Interviewer: The target is an ABM domain-containing protein from Actinomycetes: MTAIRSHHYRVSPEKFDEFSTRRAAVIDAVRAKHPALTATRLARLEDGSYSDVWVWESAEQMGAALADLPNTPEAFAAMSMADGNVALNGTVLQER

The starting nanobody, numbered sequentially, is: QVQLVESGGGLVQPGGSLRLSCVASGFITAATSINWFRQAPGKEREFVAGVILSTGTTYYADSVKGRFTVSRDDAKNTVYLQMNSLKPEDTGVYYCKRDDLLLGYDLWGQGTQVTVSS

Here is the predicted structure of the unmutated complex.
């Protein structure tokens, strides 16, 4: 079943362009090793925070990629710019 | 609930050294990192240096490379920031931040003041 990781955080407006560049590098690094990452969606919410949803082919493949994070230093550099991090894993129940 | 505790700040002359400590207790995953930030008056917090606890990999902001070193003592659950060749522009409140990319959370310490002036 298709899985997601839903991540919520804040990034200051002054740092967003740099953050966005680093986030793109993380996506590239992750996809090179974990092609089961099928989509990402970054949205700014009405309170100025961000919703960042990454979509995976399966929970198992997502879990493998999460376990590989220590070998993906780009991810640590990018997330050091973000505050108030909350993340939850989920399963897609419907797409219409 | 135990937070991160920084210590070791103080007043030092330019060219001097300080070592900051961050005691970080609690649950650690393979994706836990300890990151140092600093905040000068009237400015936003900026990243200084960090370490991935599972691998020991360190990373640094360009402004501090070659002058600052991150190290650890796992027996004491402590991460150190050794600051050498200090400059007035290094002045600020230094914070440690515990990030966990697997669990998706972060925690901040209370901060320790570093002042570099003659």
């Amino acid at each position: 079943m298709t899985a997601i990781r839903s991540h919520h955080y804040r990034v200051s407006p002054e740092k967003f362009d740099e953050f966005s560049t680093r986030r793109a590098a993380v996506i590239d690094a992750v996809r090179a090793k974990h092609p089961a990452l099928t989509a990402t969606r970054l949205a700014r919410l009405e309170d100025g925070s961000y919703s960042d949803v990454w979509v995976w082919e399966s929970a198992e493949q997502m879990g493998a990629a999460l376990a590989d994070l220590p070998n993906t230093p780009e991810a640590f550099a990018a997330m050091s710019m973000a505050d108030g991090n909350v993340a939850l894993n989920g399963t897609v129940l419907q797409e219409r | 609930q135990v937070q991160l505790v920084e210590s070791g700040g103080g007043l030092v002359q330019p060219g001097g050294s300080l070592r900051l400590s961050c005691v970080a207790s609690g649950f650690i995953t393979a994706a836990t990192s300890i990151n140092w930030f600093r905040q000068a008056p009237g400015k936003e917090r900026e990243f200084v240096a960090g370490v991935i606890l599972s691998t020991g990999t360190t990373y640094y902001a360009d402004s501090v490379k070659g002058r600052f070193t991150v190290s650890r003592d796992d027996a004491k659950n402590t991460v150190y920031l050794q600051m050498n060749s200090l400059k007035p522009e290094d002045t600020g409140v230094y914070y440690c931040k515990r990030d966990d990319l697997l669990l998706g959370y972060d925690l901040w310490g209370q901060g320790t003041q570093v002042t570099v002036s003659s």

Designer: All structures and binding effects here are predicted from modelled interfaces, not measured.

Interviewer: If we make A31S/I52V in the binder, do we lose affinity?

Designer: Yes, predicted affinity falls. In CDR1, A31 rests against target L69, whereas serine only grazes target P70 and F76. In CDR2, valine keeps isoleucine's contact with F76, but binder F37 and T55 lose theirs with target S80 and P70. A more polar residue and a shorter one may fit this hydrophobic surface less snugly. The starting design remains our template.

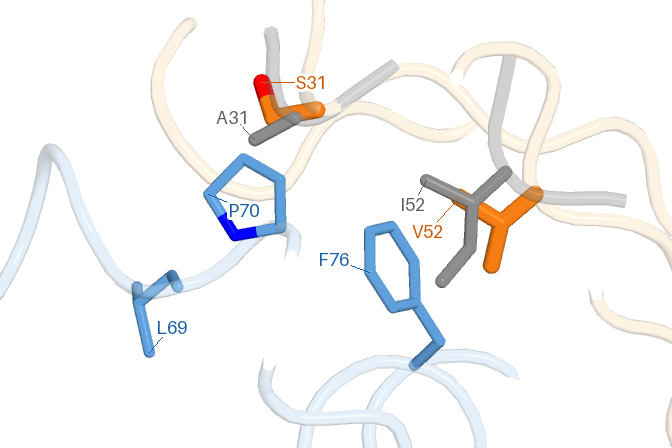
A31S/I52V near target L69, P70 and F76, with old side chains gray, new ones orange and target residues blue. The close-ups each come from a single predicted structure, whose polar contacts are dashed; the discussion ignores those that don't recur across predictions.

Interviewer: Does T57R/G104F strengthen or weaken the complex?

Designer: It strengthens it in the prediction. In CDR3, G104 offers only backbone hydrogen bonds to target V86 and A87. Phenylalanine keeps the V86 bond and packs against target H7, Y9, M79, N85, V86 and A87. R57 in CDR2 merely brushes target P73, so the ring is the likelier contributor, though neither mutation is tried alone. Some contacts elsewhere go, while binder K97 and D99 gain contacts with target S80 and M79. This becomes the template.

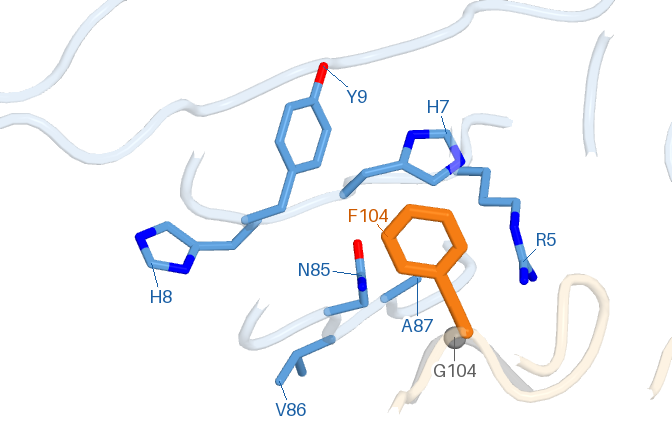
G104F beside target H7, Y9, N85, V86 and A87.

Interviewer: Tell me whether L101S/L102G affects binding.

Designer: It seems to: predicted binding weakens sharply, with no reliable pose. Both CDR3 leucines hydrogen-bond to target R5 through their backbones. L101 also nestles against target L69, A75, F76 and M79, and L102 against L66. Serine and glycine probably strip away that hydrophobic cover and loosen the loop.

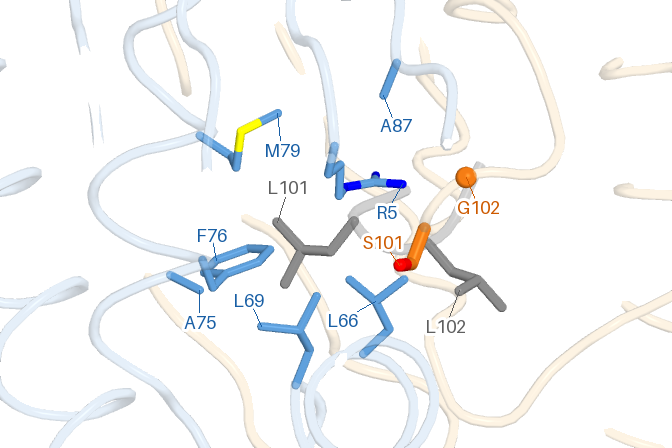
L101S/L102G with target R5, L66, L69, A75, F76 and M79.

Interviewer: What happens to binding if we go with Y59F/F104T/D106R?

Designer: It is predicted to get much weaker, and the binder cannot be placed confidently. Y59 in CDR2 only skims target P73, but threonine gives up F104's broad packing. Arginine replaces an aspartate that hydrogen-bonds to the target loop at G84 and N85. Reversing the charge near target D83 looks attractive, yet the long side chain may not reproduce those bonds.

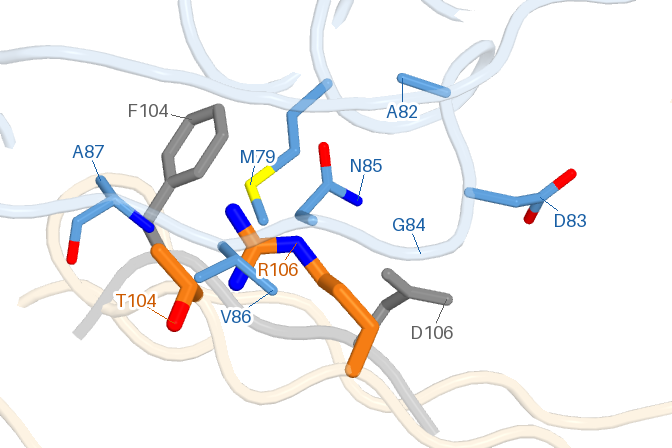
F104T/D106R laid onto the template's pose, near target M79 and D83 through A87.

Interviewer: Would the K97M/D100W variant outcompete the template?

Designer: No, it is predicted to lose badly, without a dependable pose. In CDR3, K97 forms a salt bridge with target D83 and hydrogen bonds to the backbone of S80 and A82. Methionine can do neither. D100 hardly reaches target M79, though a bulky tryptophan there could also disturb the loop.

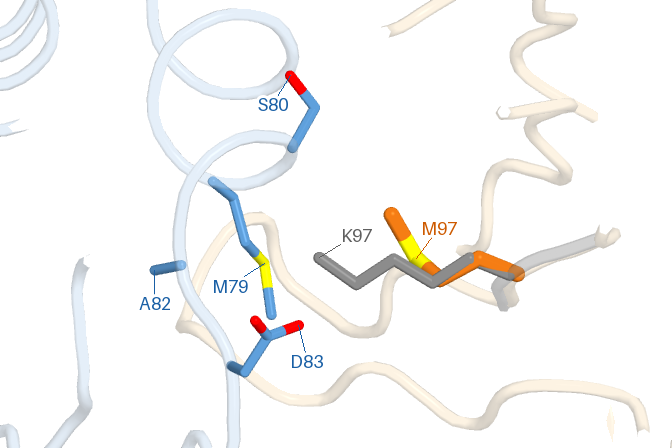
K97M laid onto the template's pose, beside target M79, S80, A82 and D83.

Interviewer: Do we lose affinity with I52G/Y105S?

Designer: Yes, predicted affinity falls steeply, and no convincing pose emerges. Glycine removes the side chain that leans on target F76. Y105 in CDR3 has only glancing contact with target M79 and N85, so I suspect the lost isoleucine more.

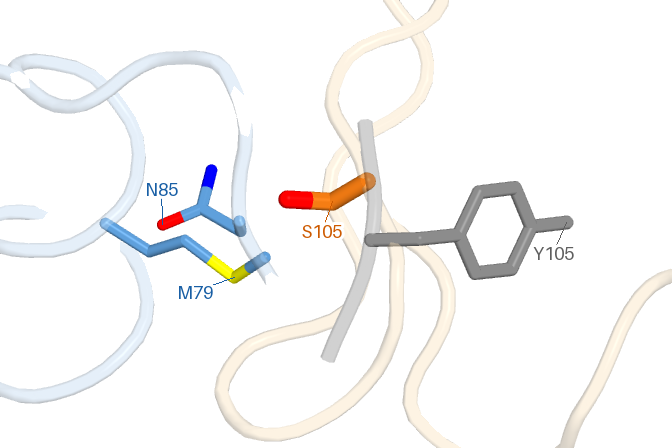
Y105S laid onto the template's pose, near target M79 and N85.

Interviewer: Does F104L/D106E strengthen or weaken the complex?

Designer: It weakens the modelled complex greatly, leaving the pose uncertain. Leucine stays hydrophobic but lacks the flat ring lying against target H7 and Y9. Glutamate keeps the charge, but its extra carbon could misalign the hydrogen bonds to target G84 and N85. Shape may matter as much as chemical class.

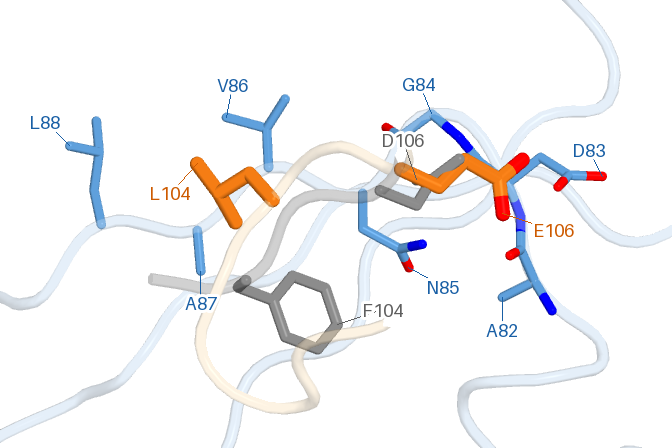
F104L/D106E laid onto the template's pose, along target A82 through L88.

Interviewer: Tell me whether S54I/D99Q affects binding.

Designer: It seems to: predicted binding is far weaker, with no trustworthy pose. S54 in CDR2 sits at the fringe of target P70, and D99 in CDR3 rests on target M79. Both replacements are larger and might crowd the interface, but these modest contacts don't explain so large a loss.

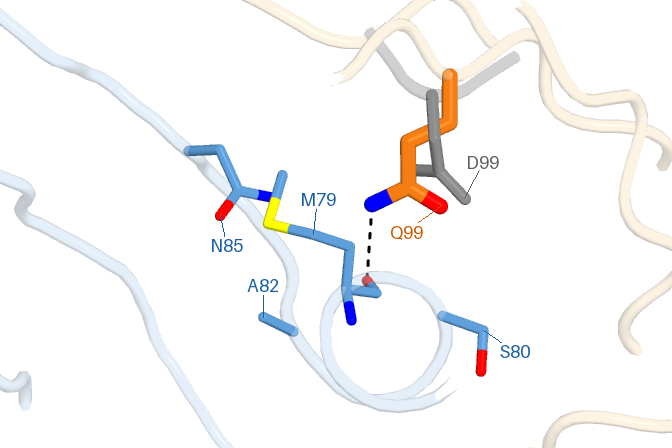
D99Q near target M79, S80, A82 and N85.

Interviewer: What happens if we go with A30T/I52L?

Designer: Computed binding gets much weaker, and the binder finds no clear position. A30 in CDR1 just brushes target P70, while I52 packs against F76. Leucine is the same size as isoleucine but branches differently, which could spoil that fit; so could the added bulk of threonine.

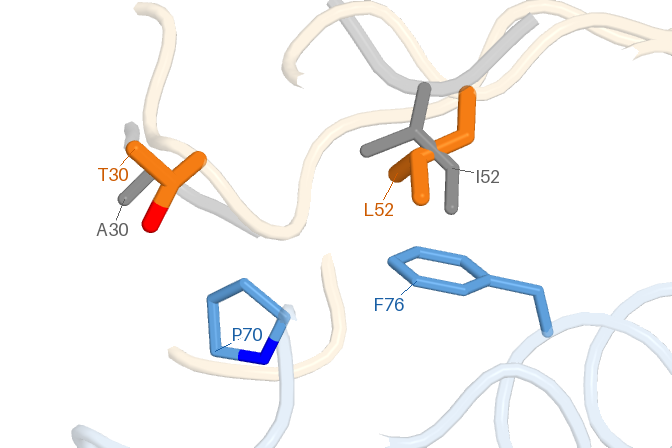
A30T/I52L beside target P70 and F76.

Interviewer: Would A30M/I52V/F104N outcompete the template?

Designer: No, it is expected to lose heavily, with no credible pose. Methionine adds bulk near target P70, valine shortens the side chain against F76, and asparagine swaps the well-packed ring for a small polar group. Losing the ring is the obvious suspect, but the effects can't be separated.

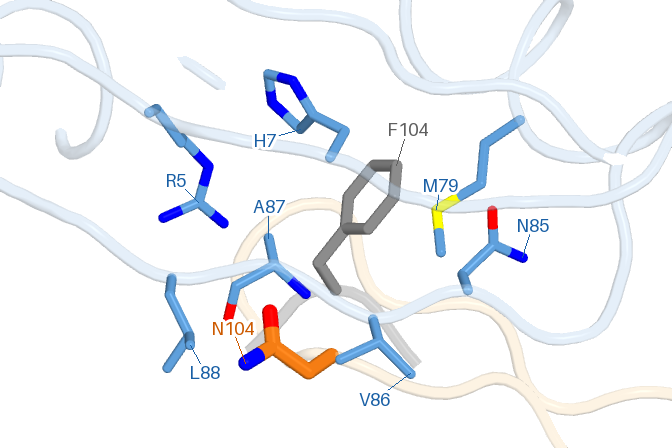
F104N laid onto the template's pose, near target H7, M79, N85, V86 and A87.

Interviewer: If we make T32V/L102E/L103R, do we lose affinity?

Designer: No, we are predicted to gain it. E102 gives up leucine's contact with target L66 but keeps the backbone bond to R5, whose positive charge may suit glutamate, although no salt bridge appears. V32 in CDR1 and R103 in CDR3 only graze target F76 and R5, like their predecessors. Binder A31 now packs against target P70. Position 102 evidently needn't be leucine, which points toward L101, or glycine's flexibility, in the L101S/L102G loss. This is the new template.

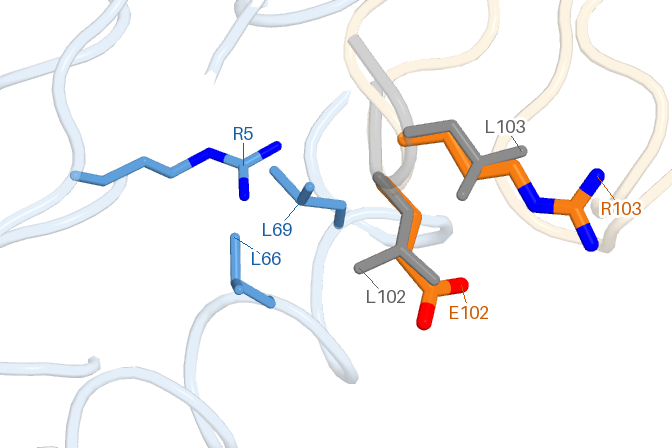
L102E/L103R with target R5, L66 and L69.

Interviewer: Does A30S/V32T/R103L strengthen or weaken the complex?

Designer: It weakens it in the prediction. A30 packs against target P70 in this template, but serine scarcely reaches it, and binder A31 loses its P70 contact too. The reversions at 32 and 103 leave their faint contacts unchanged. Proline's nonpolar ring may prefer alanine, though the reversions could also contribute.

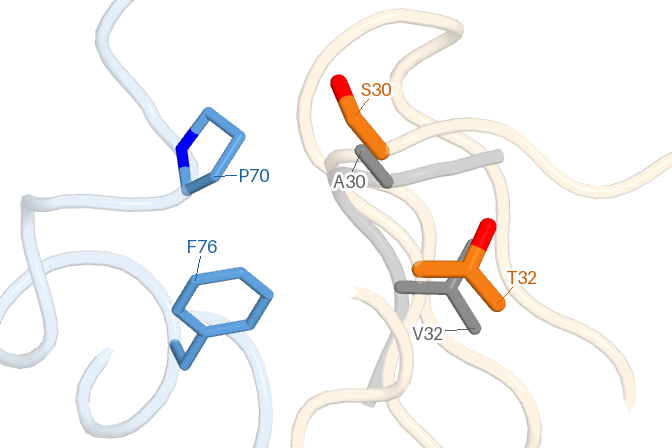
A30S/V32T near target P70 and F76.

Interviewer: Tell me whether K97Y/D99F/D106R affects binding.

Designer: It seems to: predicted binding drops sharply, and the pose is unresolved. Tyrosine cannot replace K97's salt bridge to target D83, and is unlikely to match its bonds to the backbone of M79, S80 and A82. Phenylalanine adds bulk against M79, and arginine again displaces the aspartate bonded to G84 and N85. Together they probably dismantle the polar grip on this loop.

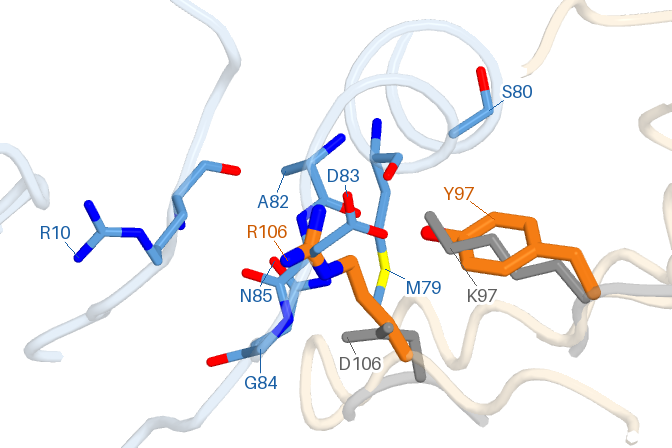
K97Y/D106R laid onto the template's pose, near target M79, S80 and A82 through N85.

Interviewer: What happens to binding with D100E/D106E?

Designer: It is predicted to get far weaker, with no settled pose. Both charges are preserved, and D100 makes only passing contact with target M79. Since D106E also appears in an earlier heavy loss, I infer that aspartate's short reach suits target G84 and N85, despite the like charge on nearby D83.

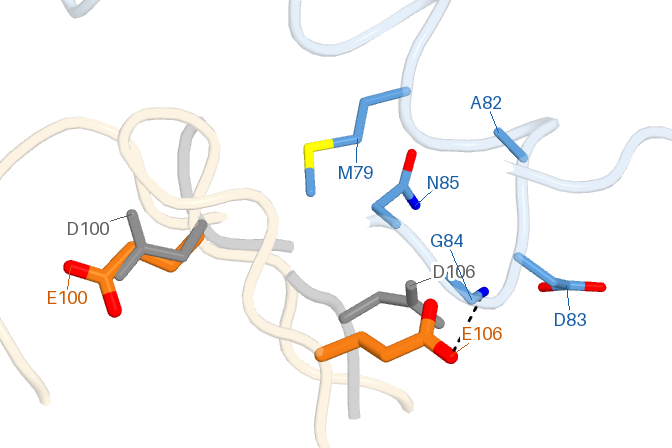
D100E/D106E with target M79 and A82 through N85.

Interviewer: Would Y59F/Y105T outcompete the template?

Designer: Yes, the prediction is that it would. F59 loses tyrosine's faint contact with target P73, and T105 brushes target M79 and N85 as tyrosine does. Binder R45 and L101 also lose backbone bonds to target K15 and R5, so the contacts don't explain the gain. Threonine's branched side chain may favor an extended CDR3 backbone. We carry both mutations forward.

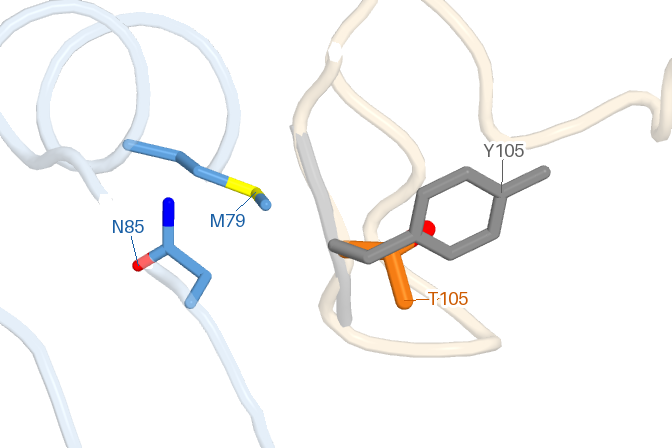
Y105T beside target M79 and N85.

Interviewer: If we make T55R/D99S, do we lose affinity?

Designer: Yes, predicted affinity falls a long way. In CDR2, T55 only skims target P70, whereas arginine packs against N71 and hydrogen-bonds to it. S99 still touches target M79. However, binder A31 and S54 lose their hold on target P70, and K97 loses its bond to the M79 backbone. The new contact may come at the cost of how the binder sits overall.

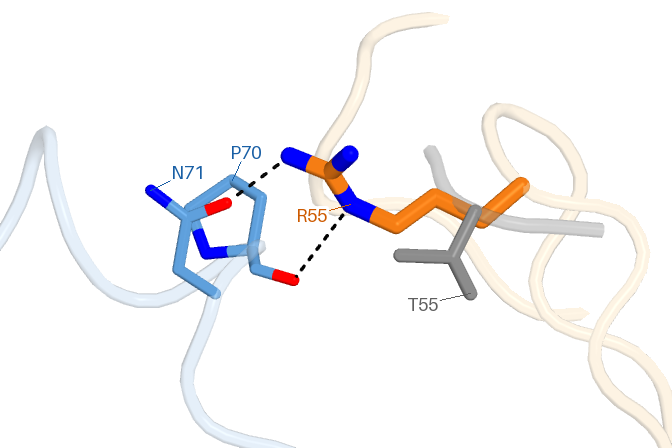
T55R near target P70 and N71.

Interviewer: Which design comes out best?

Designer: The one carrying T32V/T57R/Y59F/L102E/L103R/G104F/Y105T, with a confident modelled interface and far better predicted binding than the start: QVQLVESGGGLVQPGGSLRLSCVASGFITAAVSINWFRQAPGKEREFVAGVILSTGRTFYADSVKGRFTVSRDDAKNTVYLQMNSLKPEDTGVYYCKRDDLERFTDLWGQGTQVTVSS

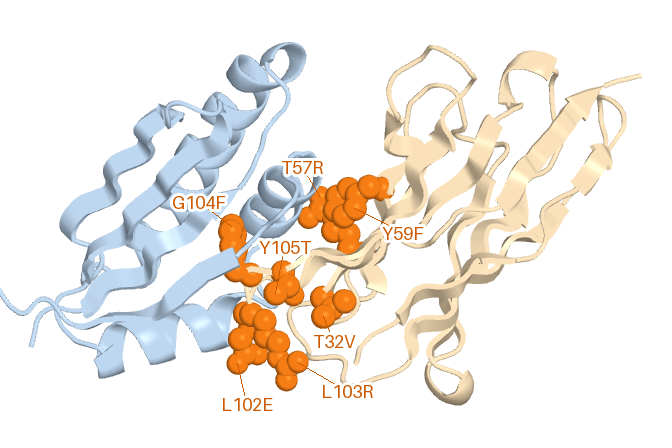
The final complex, with the target pale blue, the binder pale orange and side chains that differ from the start as orange spheres.

Interviewer: What does this target want from a binder?

Designer: The predictions favor an interface led by CDR3. Phenylalanine at 104 packs between the target's strands and M79, and leucine at 101 covers L69, A75, F76 and M79. The target's loop from A82 to N85 suits lysine at 97 and aspartate at 106, with framework W108 against D83. Isoleucine at 52 fits target F76, while alanines at 30 and 31 fit P70.

There is room for change at 59, 102, 103 and 105. The predictions argue against shrinking the hydrophobic anchors, replacing K97, D99 or D106, or adding bulk near target P70. Even conservative swaps at the anchors fare poorly, though mutations always come in combination, so each position's role remains an inference.